Designing a minibinder against a DUF3887 domain-containing protein

An arginine stands on one strand of our target, a DUF3887 domain-containing protein from Prevotellaceae. Its side chain offers two kinds of surface: a greasy stem and a flat, positively charged tip. We approach it with a 63-residue minibinder.

Target sequence: MHMLNTLAIGACVAFATMTAFSSCGDSHTAKSYAKEFMEGQMARADVDYITWSPLDSTKHLTDSALQVMRATAKKTRLVKPGTTYQAPTAKLNFISLRYAIDKDTLMATFYLDDKLTGIVGVKANPVVKP

Starting binder: DELDLYKFFDVDSPSEIKRVFKKVVEKAKRIELKTGKKVPWAWIKIRFRATGEIQFVLMDLRQ

Predicted structure:
Amino acid sequence: MHMLNTLAIGACVAFATMTAFSSCGDSHTAKSYAKEFMEGQMARADVDYITWSPLDSTKHLTDSALQVMRATAKKTRLVKPGTTYQAPTAKLNFISLRYAIDKDTLMATFYLDDKLTGIVGVKANPVVKP
Amino acid sequence: DELDLYKFFDVDSPSEIKRVFKKVVEKAKRIELKTGKKVPWAWIKIRFRATGEIQFVLMDLRQ
Repeated sequence: MHMLNTLAIGACVAFATMTAFSSCGDSHTAKSYAKEFMEGQMARADVDYITWSPLDSTKHLTDSALQVMRATAKKTRLVKPGTTYQAPTAKLNFISLRYAIDKDTLMATFYLDDKLTGIVGVKANPVVKP
Repeated sequence: DELDLYKFFDVDSPSEIKRVFKKVVEKAKRIELKTGKKVPWAWIKIRFRATGEIQFVLMDLRQ
């Protein structure tokens, strides 16, 4: 009677812990690629990484919209002229970052392929006052 | 003791964005009154129903 209750409680805790860890792993992977891209392809140095959004996904970003995003990033010098990107997939993951360089507070959104193997696009987001 | 606010809105047109911003400001004020915690930033995700396009905006509420 006593031993069966203890085993059941232990098993439930272990299962819940493994599930939560997997979710954190994907977010951590996305942040790592975004930081690497920020410092490499965007040539940002001395970045204060302040806050990340939750990791999310979309199937609604078209190839033409992604081409516009990449062209805009180049035109506005958000990225280096020779920036290379991971090939897109039908489902894209995305994560947003509030960061600072010197006194400027900025926001960017990074898009990743389905398997989280690289950055497919980046855009600067508006920062507004009410 | 601070909280970031995250809000998601579905809209039909850009004309609704001003109303969306007003709702976010009101929500932030209610959270501050209810919890005593400041809300210095709001992360606003806006999806346009017709196209599925998503726009992210960061609102500076520190004032």

Every structure and outcome here is computed from a modelled interface, and none is measured.

At the start, the binder's third strand pairs with the target backbone at Pro126 and Val128. Binder Trp43 lies across target strand residues including Ser96, Arg98 and Met107, while binder Lys45 forms a salt bridge with target Asp56. All replacements are in the binder, and each mutant is made from and compared with the current lead, the best design so far.

1. Should we worry that methionine 59 to tryptophan might harm binding? Result: yes, binding is predicted to worsen. Met59, on the third strand, rests against target Val128 and Pro130, and the mutant has no reliable docked position. A flexible chain may fit that surface better than a broad, rigid ring.

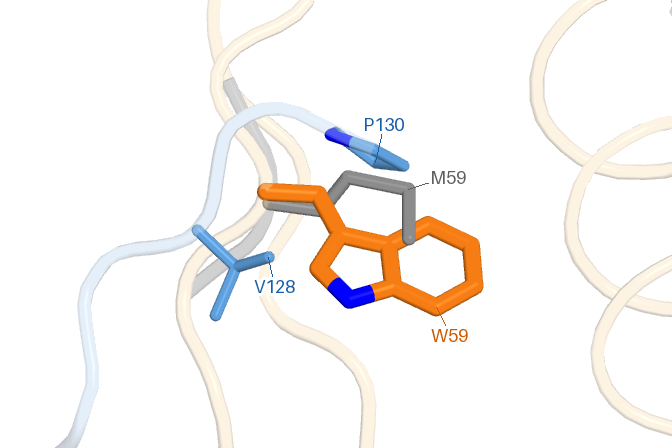
Methionine 59 to tryptophan near target Val128 and Pro130, with the old side chain gray, the new one orange and target residues blue. In every panel, a dashed line is a polar contact in that particular model; only those that persist from model to model count as bonds in the text.

2. Is the aspartate 60 to tyrosine mutant worse at binding than the current lead? Result: yes, it is predicted to be worse. Asp60 makes a backbone hydrogen bond with target Val128 and a salt bridge with target Lys129. Tyrosine cannot supply the negative charge, which may be why the model no longer places the binder with confidence.

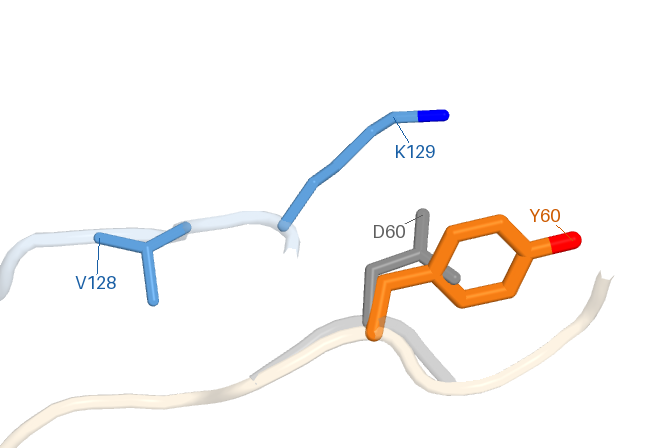
Aspartate 60 to tyrosine, laid onto the earlier pose, near target Val128 and Lys129.

3. What does leucine 58 to isoleucine do to binding strength? Result: predicted strength falls sharply. Leu58 nestles among target Arg98, Met107 and Val127 while its backbone bonds to target Pro126 and Val128. The mutant yields no trustworthy complex. Isoleucine is equally greasy but branches closer to the backbone, so shape seems to matter here.

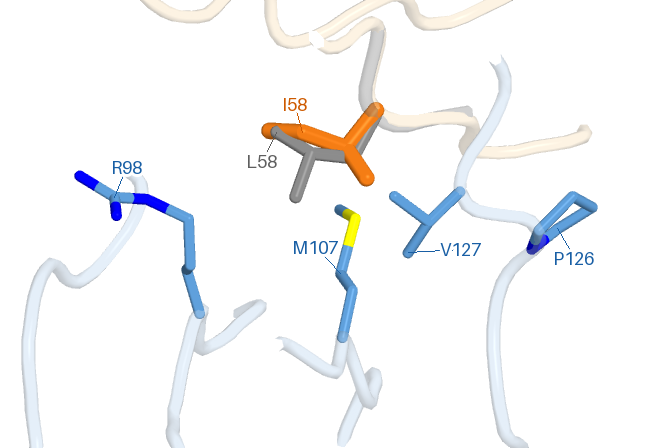
Leucine 58 to isoleucine, laid onto the earlier pose, near target Arg98, Met107, Pro126 and Val127.

4. Does aspartate 4 to tryptophan undermine what the current lead does well? Result: yes, it severely undermines predicted binding. From a loop near the start of the binder, Asp4 forms a salt bridge with target Arg98. With tryptophan, the docking becomes uncertain, plausibly because a bulky neutral ring takes the place of the arginine's charged partner.

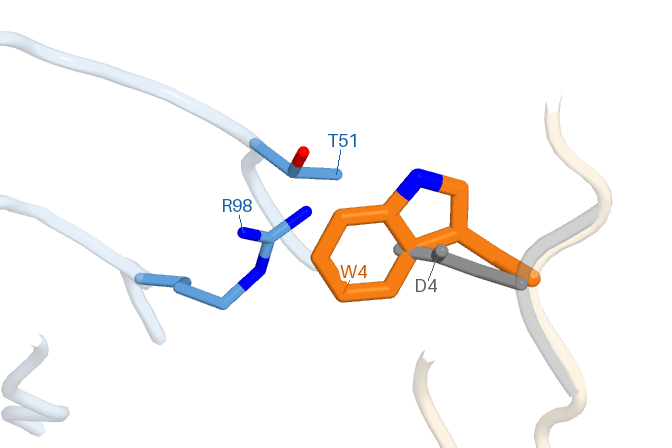
Aspartate 4 to tryptophan, laid onto the earlier pose, near target Thr51 and Arg98.

5. Does binding get better or worse with tryptophan 41 to isoleucine plus leucine 58 to phenylalanine? Result: much worse, the model predicts. Trp41, on the second strand, covers target Arg98 and Thr105, and Leu58 touches that same arginine. No dependable complex emerges. Both replacements reshape the surface that meets Arg98, so we cannot divide the blame.

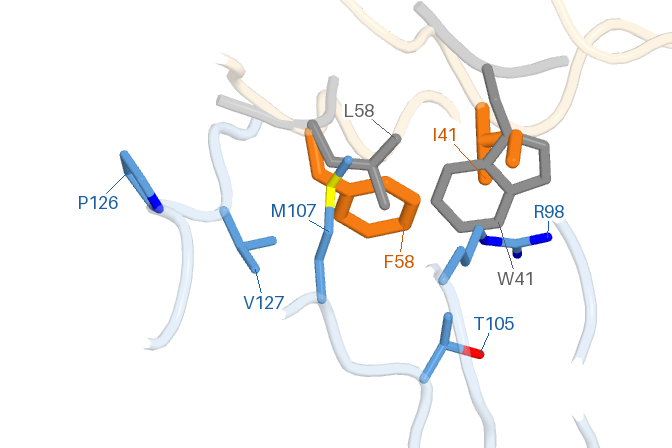
Tryptophan 41 to isoleucine and leucine 58 to phenylalanine near target Arg98, Thr105, Met107 and Val127.

6. Is there reason to fear tryptophan 41 to glutamine on its own? Result: yes, binding is predicted to worsen greatly. The ring that lies against target Arg98 and Thr105 gives way to a slim polar chain, and the model cannot settle on a pose. Aromatic faces associate well with arginine, and glutamine is probably a poor substitute.

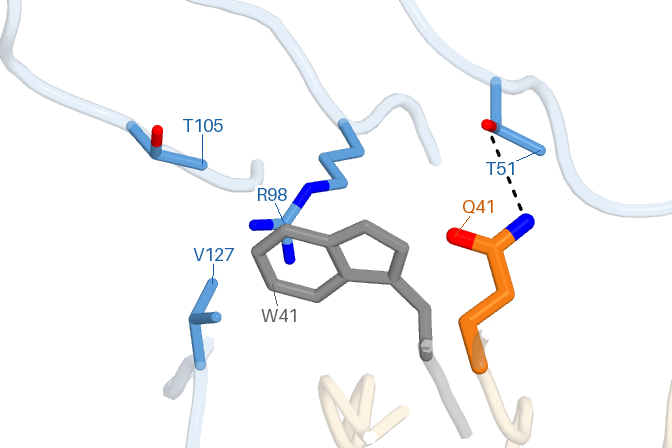
Tryptophan 41 to glutamine near target Thr51, Arg98, Thr105 and Val127.

7. Is the tyrosine 6 to phenylalanine mutant a worse binder than the current lead? Result: no, it is predicted to be better, and it becomes the current lead. Tyr6, on the first strand, leans on target Ser53 and Pro54 and hydrogen bonds to the backbone of target Trp52. Phenylalanine keeps the ring contacts without the bond. Perhaps the hydroxyl costs more to strip of water than its bond repays.

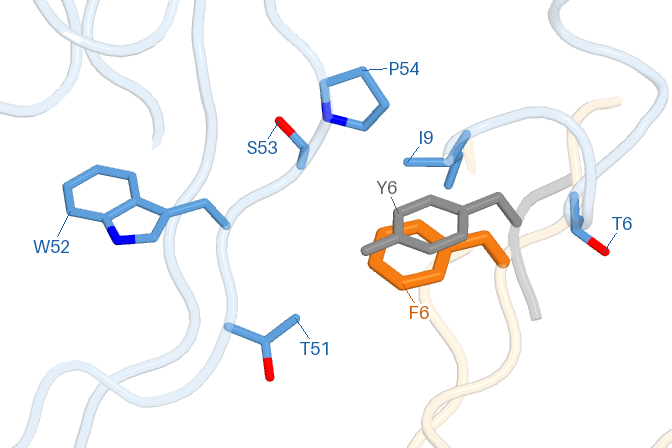
Tyrosine 6 to phenylalanine near target Trp52, Ser53 and Pro54.

8. How does methionine 59 to valine affect binding strength? Result: predicted strength decreases. Valine still touches target Pro130 but loses target Val128. New contacts, binder Phe56 with target Phe94 and binder Asp60 with target Lys129, do not compensate. Taken with the tryptophan mutant, this suggests a need for reach without great bulk.

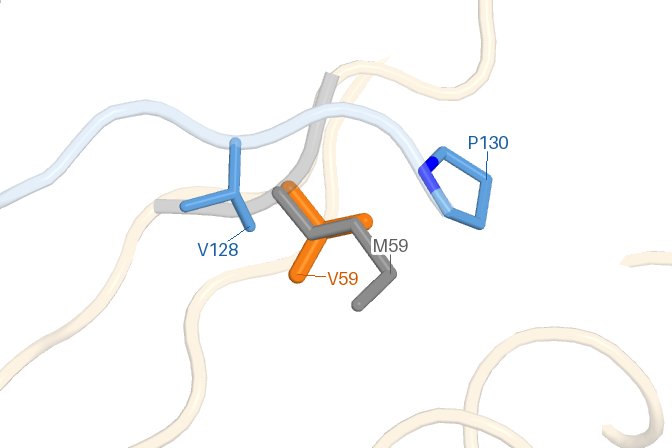
Methionine 59 to valine near target Val128 and Pro130.

9. Does alanine 42 to isoleucine undercut the current lead? Result: yes, predicted binding suffers. Neither side chain at this second-strand position keeps steady contact with the target, and the only gain is binder Asp60 settling against target Lys129. The contacts do not explain the decline.

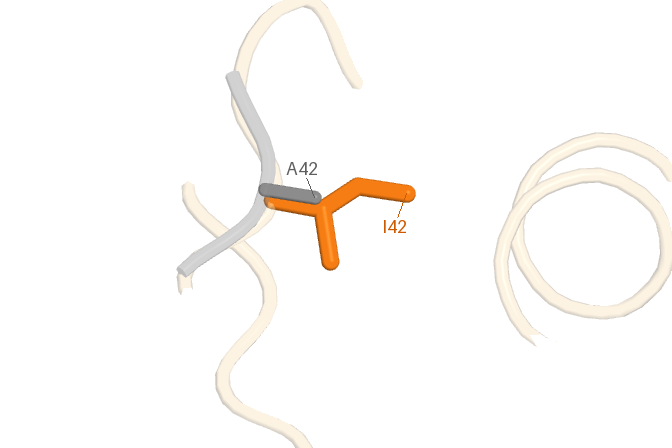
Alanine 42 to isoleucine, with no target residue close enough to draw.

10. Which way does binding go with glutamate 53 to glycine plus leucine 58 to lysine? Result: it is expected to be far worse. Glu53, on the third strand, only grazes target His60, whereas Leu58 sits in the middle of the interface. The mutant docks without confidence. Lysine brings positive charge beside target Arg98 and glycine may loosen the strand, so either could contribute.

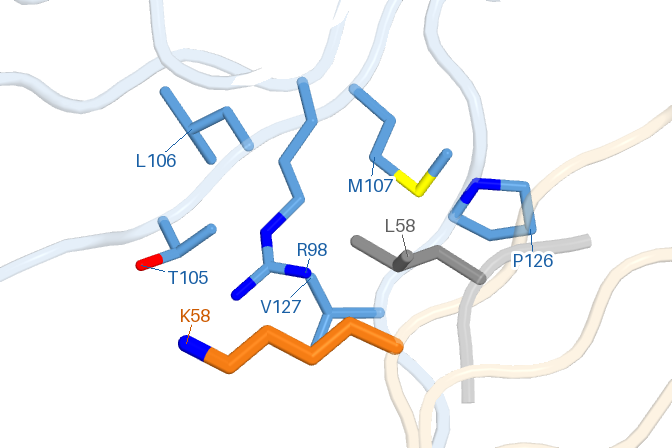
Leucine 58 to lysine near target Arg98, Met107, Pro126 and Val127.

11. Should we be concerned about tryptophan 41 to leucine? Result: yes, binding is predicted to deteriorate badly. The contacts with target Arg98 and Thr105 give way to an uncertain pose. Since greasy leucine fares poorly, as polar glutamine does, hydrophobicity alone seems insufficient here.

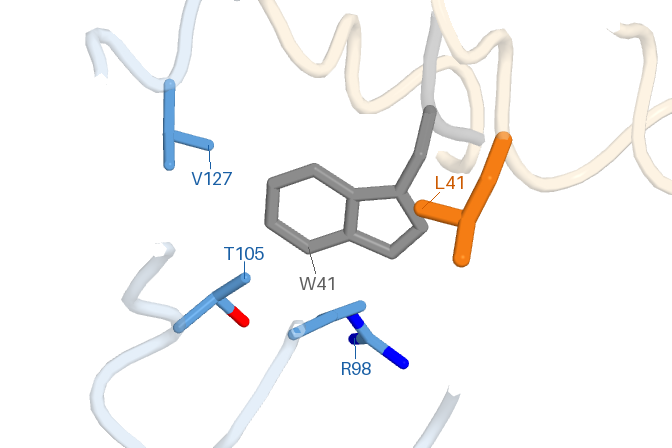
Tryptophan 41 to leucine near target Arg98, Thr105 and Val127.

12. Is leucine 58 to isoleucine worse than the current lead now that the binder carries Phe6? Result: yes, it is again predicted to be far worse. This time isoleucine keeps the contacts with target Arg98, Met107 and Val127, and the backbone bonds to target Pro126 and Val128. These do not account for the loss, though touching the same neighbors need not mean fitting them equally well.

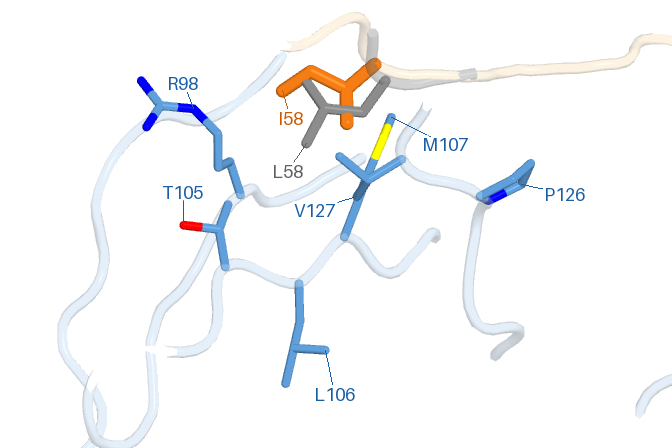
Leucine 58 to isoleucine near target Arg98, Thr105, Met107 and Val127.

13. What is the impact of valine 57 to tyrosine? Result: predicted binding strength is essentially unaffected, and the current lead stays. Val57, on the third strand, touches target Pro126 and Val128, while tyrosine touches only Pro126. This side chain's contact with Val128 appears dispensable.

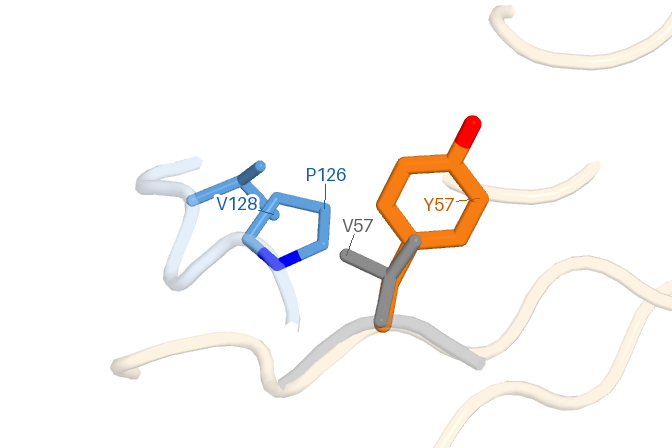
Valine 57 to tyrosine near target Pro126 and Val128.

14. Does leucine 5 to phenylalanine set the design back? Result: no, it keeps pace in the prediction, without displacing the current lead. Neither residue at this first-strand position engages the target steadily. Binder Phe56 loses its contact with target Met107, at no evident cost.

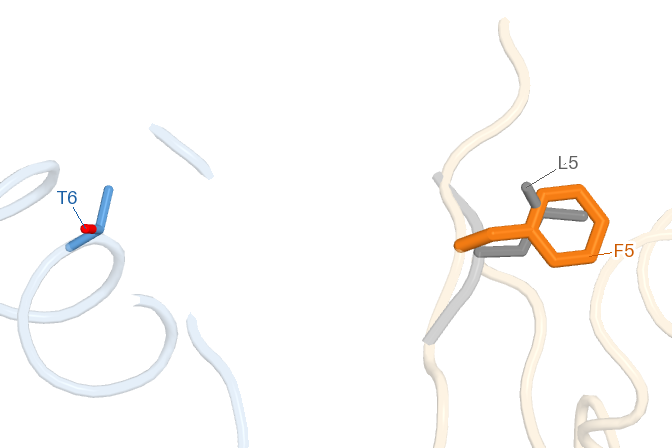
Leucine 5 to phenylalanine near target Thr6.

15. Is binding better or worse with phenylalanine 8 to serine plus lysine 27 to glutamate? Result: better, by prediction, and both replacements enter the current lead. Position 8 lies on the first strand and position 27 on the helix, and neither has a lasting target contact before or after. The contacts offer no explanation, and neither replacement can take the credit alone.

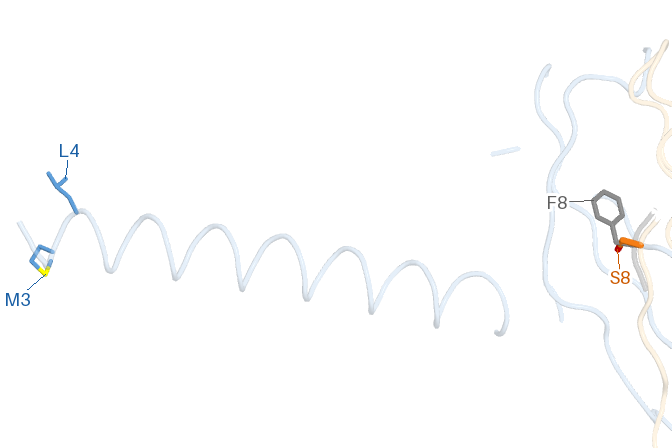
Phenylalanine 8 to serine near target Met3 and Leu4.

16. Should aspartate 4 to threonine worry us? Result: yes, binding is predicted to weaken. The salt bridge with target Arg98 becomes a hydrogen bond. The loss is milder than with tryptophan, which suggests that a small polar partner does part of the job and a negative charge does it better.

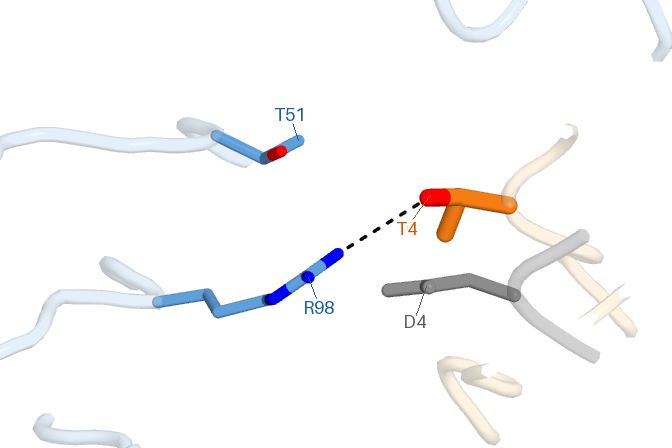
Aspartate 4 to threonine near target Thr51 and Arg98.

17. Does the valine 57 to serine mutant bind less well than the current lead? Result: no, it is predicted to bind better, and it becomes the current lead. Valine here rests against target Val128, whereas serine merely brushes target Met107 and Pro126. Lighter contact does not explain a gain, but as with tyrosine, this position seems not to need Val128.

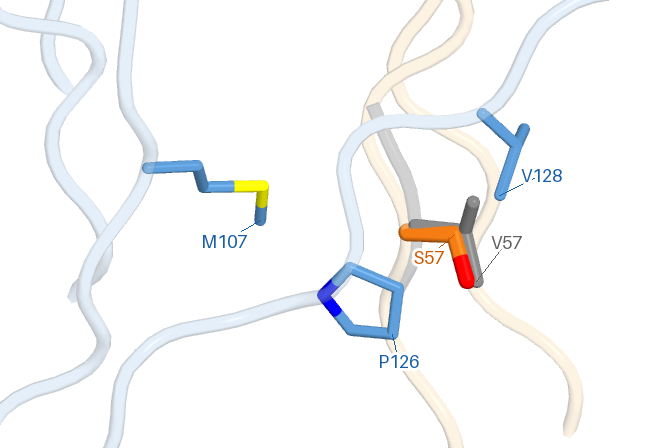
Valine 57 to serine near target Met107, Pro126 and Val128.

18. What happens to binding strength with tryptophan 41 to phenylalanine? Result: predicted strength decreases. The smaller ring still meets target Arg98 and Thr105. Binder Arg62 gains a hydrogen bond to that threonine, while binder Phe21, on the helix, loses touch with target Val128. The drop is milder than with leucine or glutamine, suggesting that an aromatic face helps and a larger one helps more.

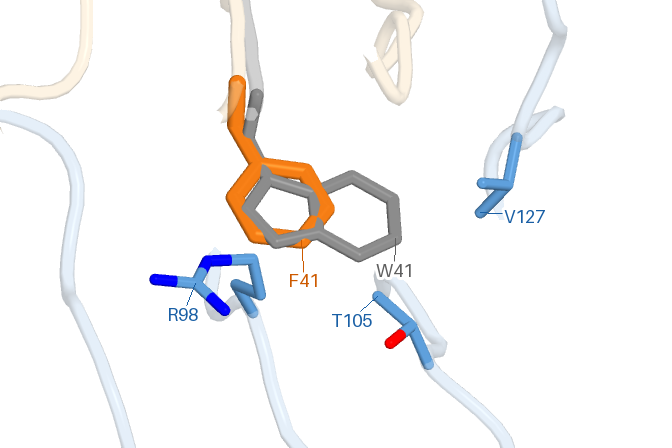
Tryptophan 41 to phenylalanine near target Arg98, Thr105 and Val127.

19. Does phenylalanine 9 to tyrosine plus tryptophan 41 to tyrosine undermine the current lead? Result: yes, predicted binding is worse. Position 9, on the first strand, has no steady target contact either way. Tyr41 retains target Arg98 and Thr105 and adds a hydrogen bond to the threonine, but binder Phe21 again loses target Val128. The resemblance to the previous mutant points toward the smaller ring at 41, although the pair cannot prove it.

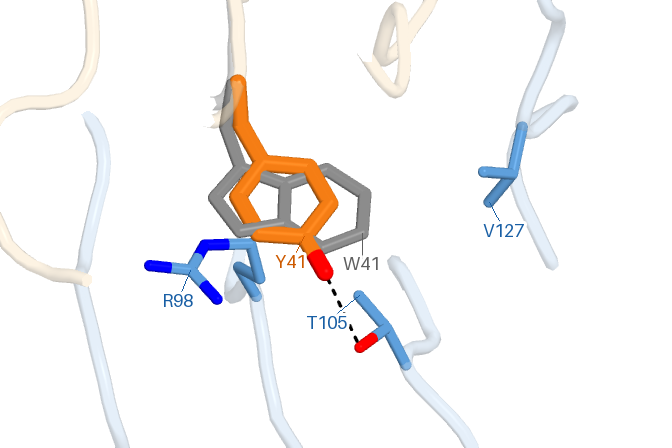
Tryptophan 41 to tyrosine near target Arg98, Thr105 and Val127.

The best design overall is mutant 17, which carries tyrosine 6 to phenylalanine, phenylalanine 8 to serine, lysine 27 to glutamate and valine 57 to serine. It is predicted to bind far better than the starting design, and its interface is modelled with confidence.

Final binder: DELDLFKSFDVDSPSEIKRVFKKVVEEAKRIELKTGKKVPWAWIKIRFRATGEIQFSLMDLRQ

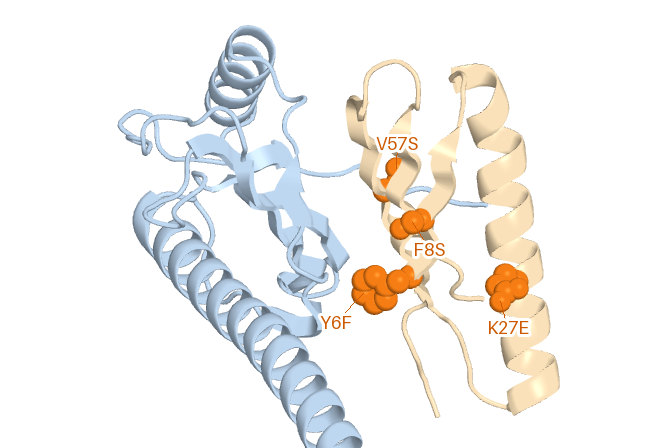
The final complex, with the target pale blue, the binder pale orange and the side chains that differ from the start as orange spheres.

So what does this target want from a binder? The predictions favor surrounding target Arg98 with a negative charge at binder position 4, the broad ring of tryptophan at 41 and the particular shape of leucine at 58. Along the paired strand, they favor methionine at 59 to span target Val128 and Pro130, and aspartate at 60 to meet target Lys129. Against target Ser53 and Pro54 they prefer phenylalanine at 6, and at 57 they prefer serine to valine. Binder Trp43, Lys45 and Phe56 also carry the modelled interface, though no mutant tests them.

The predictions argue against removing the charge at 4 or 60, shrinking the ring at 41, putting isoleucine at 42 or 58, and using valine or tryptophan at 59. They also caution against judging a design by its contacts alone, since a mutant can give up a hydrogen bond and improve, or keep all its neighbors and decline.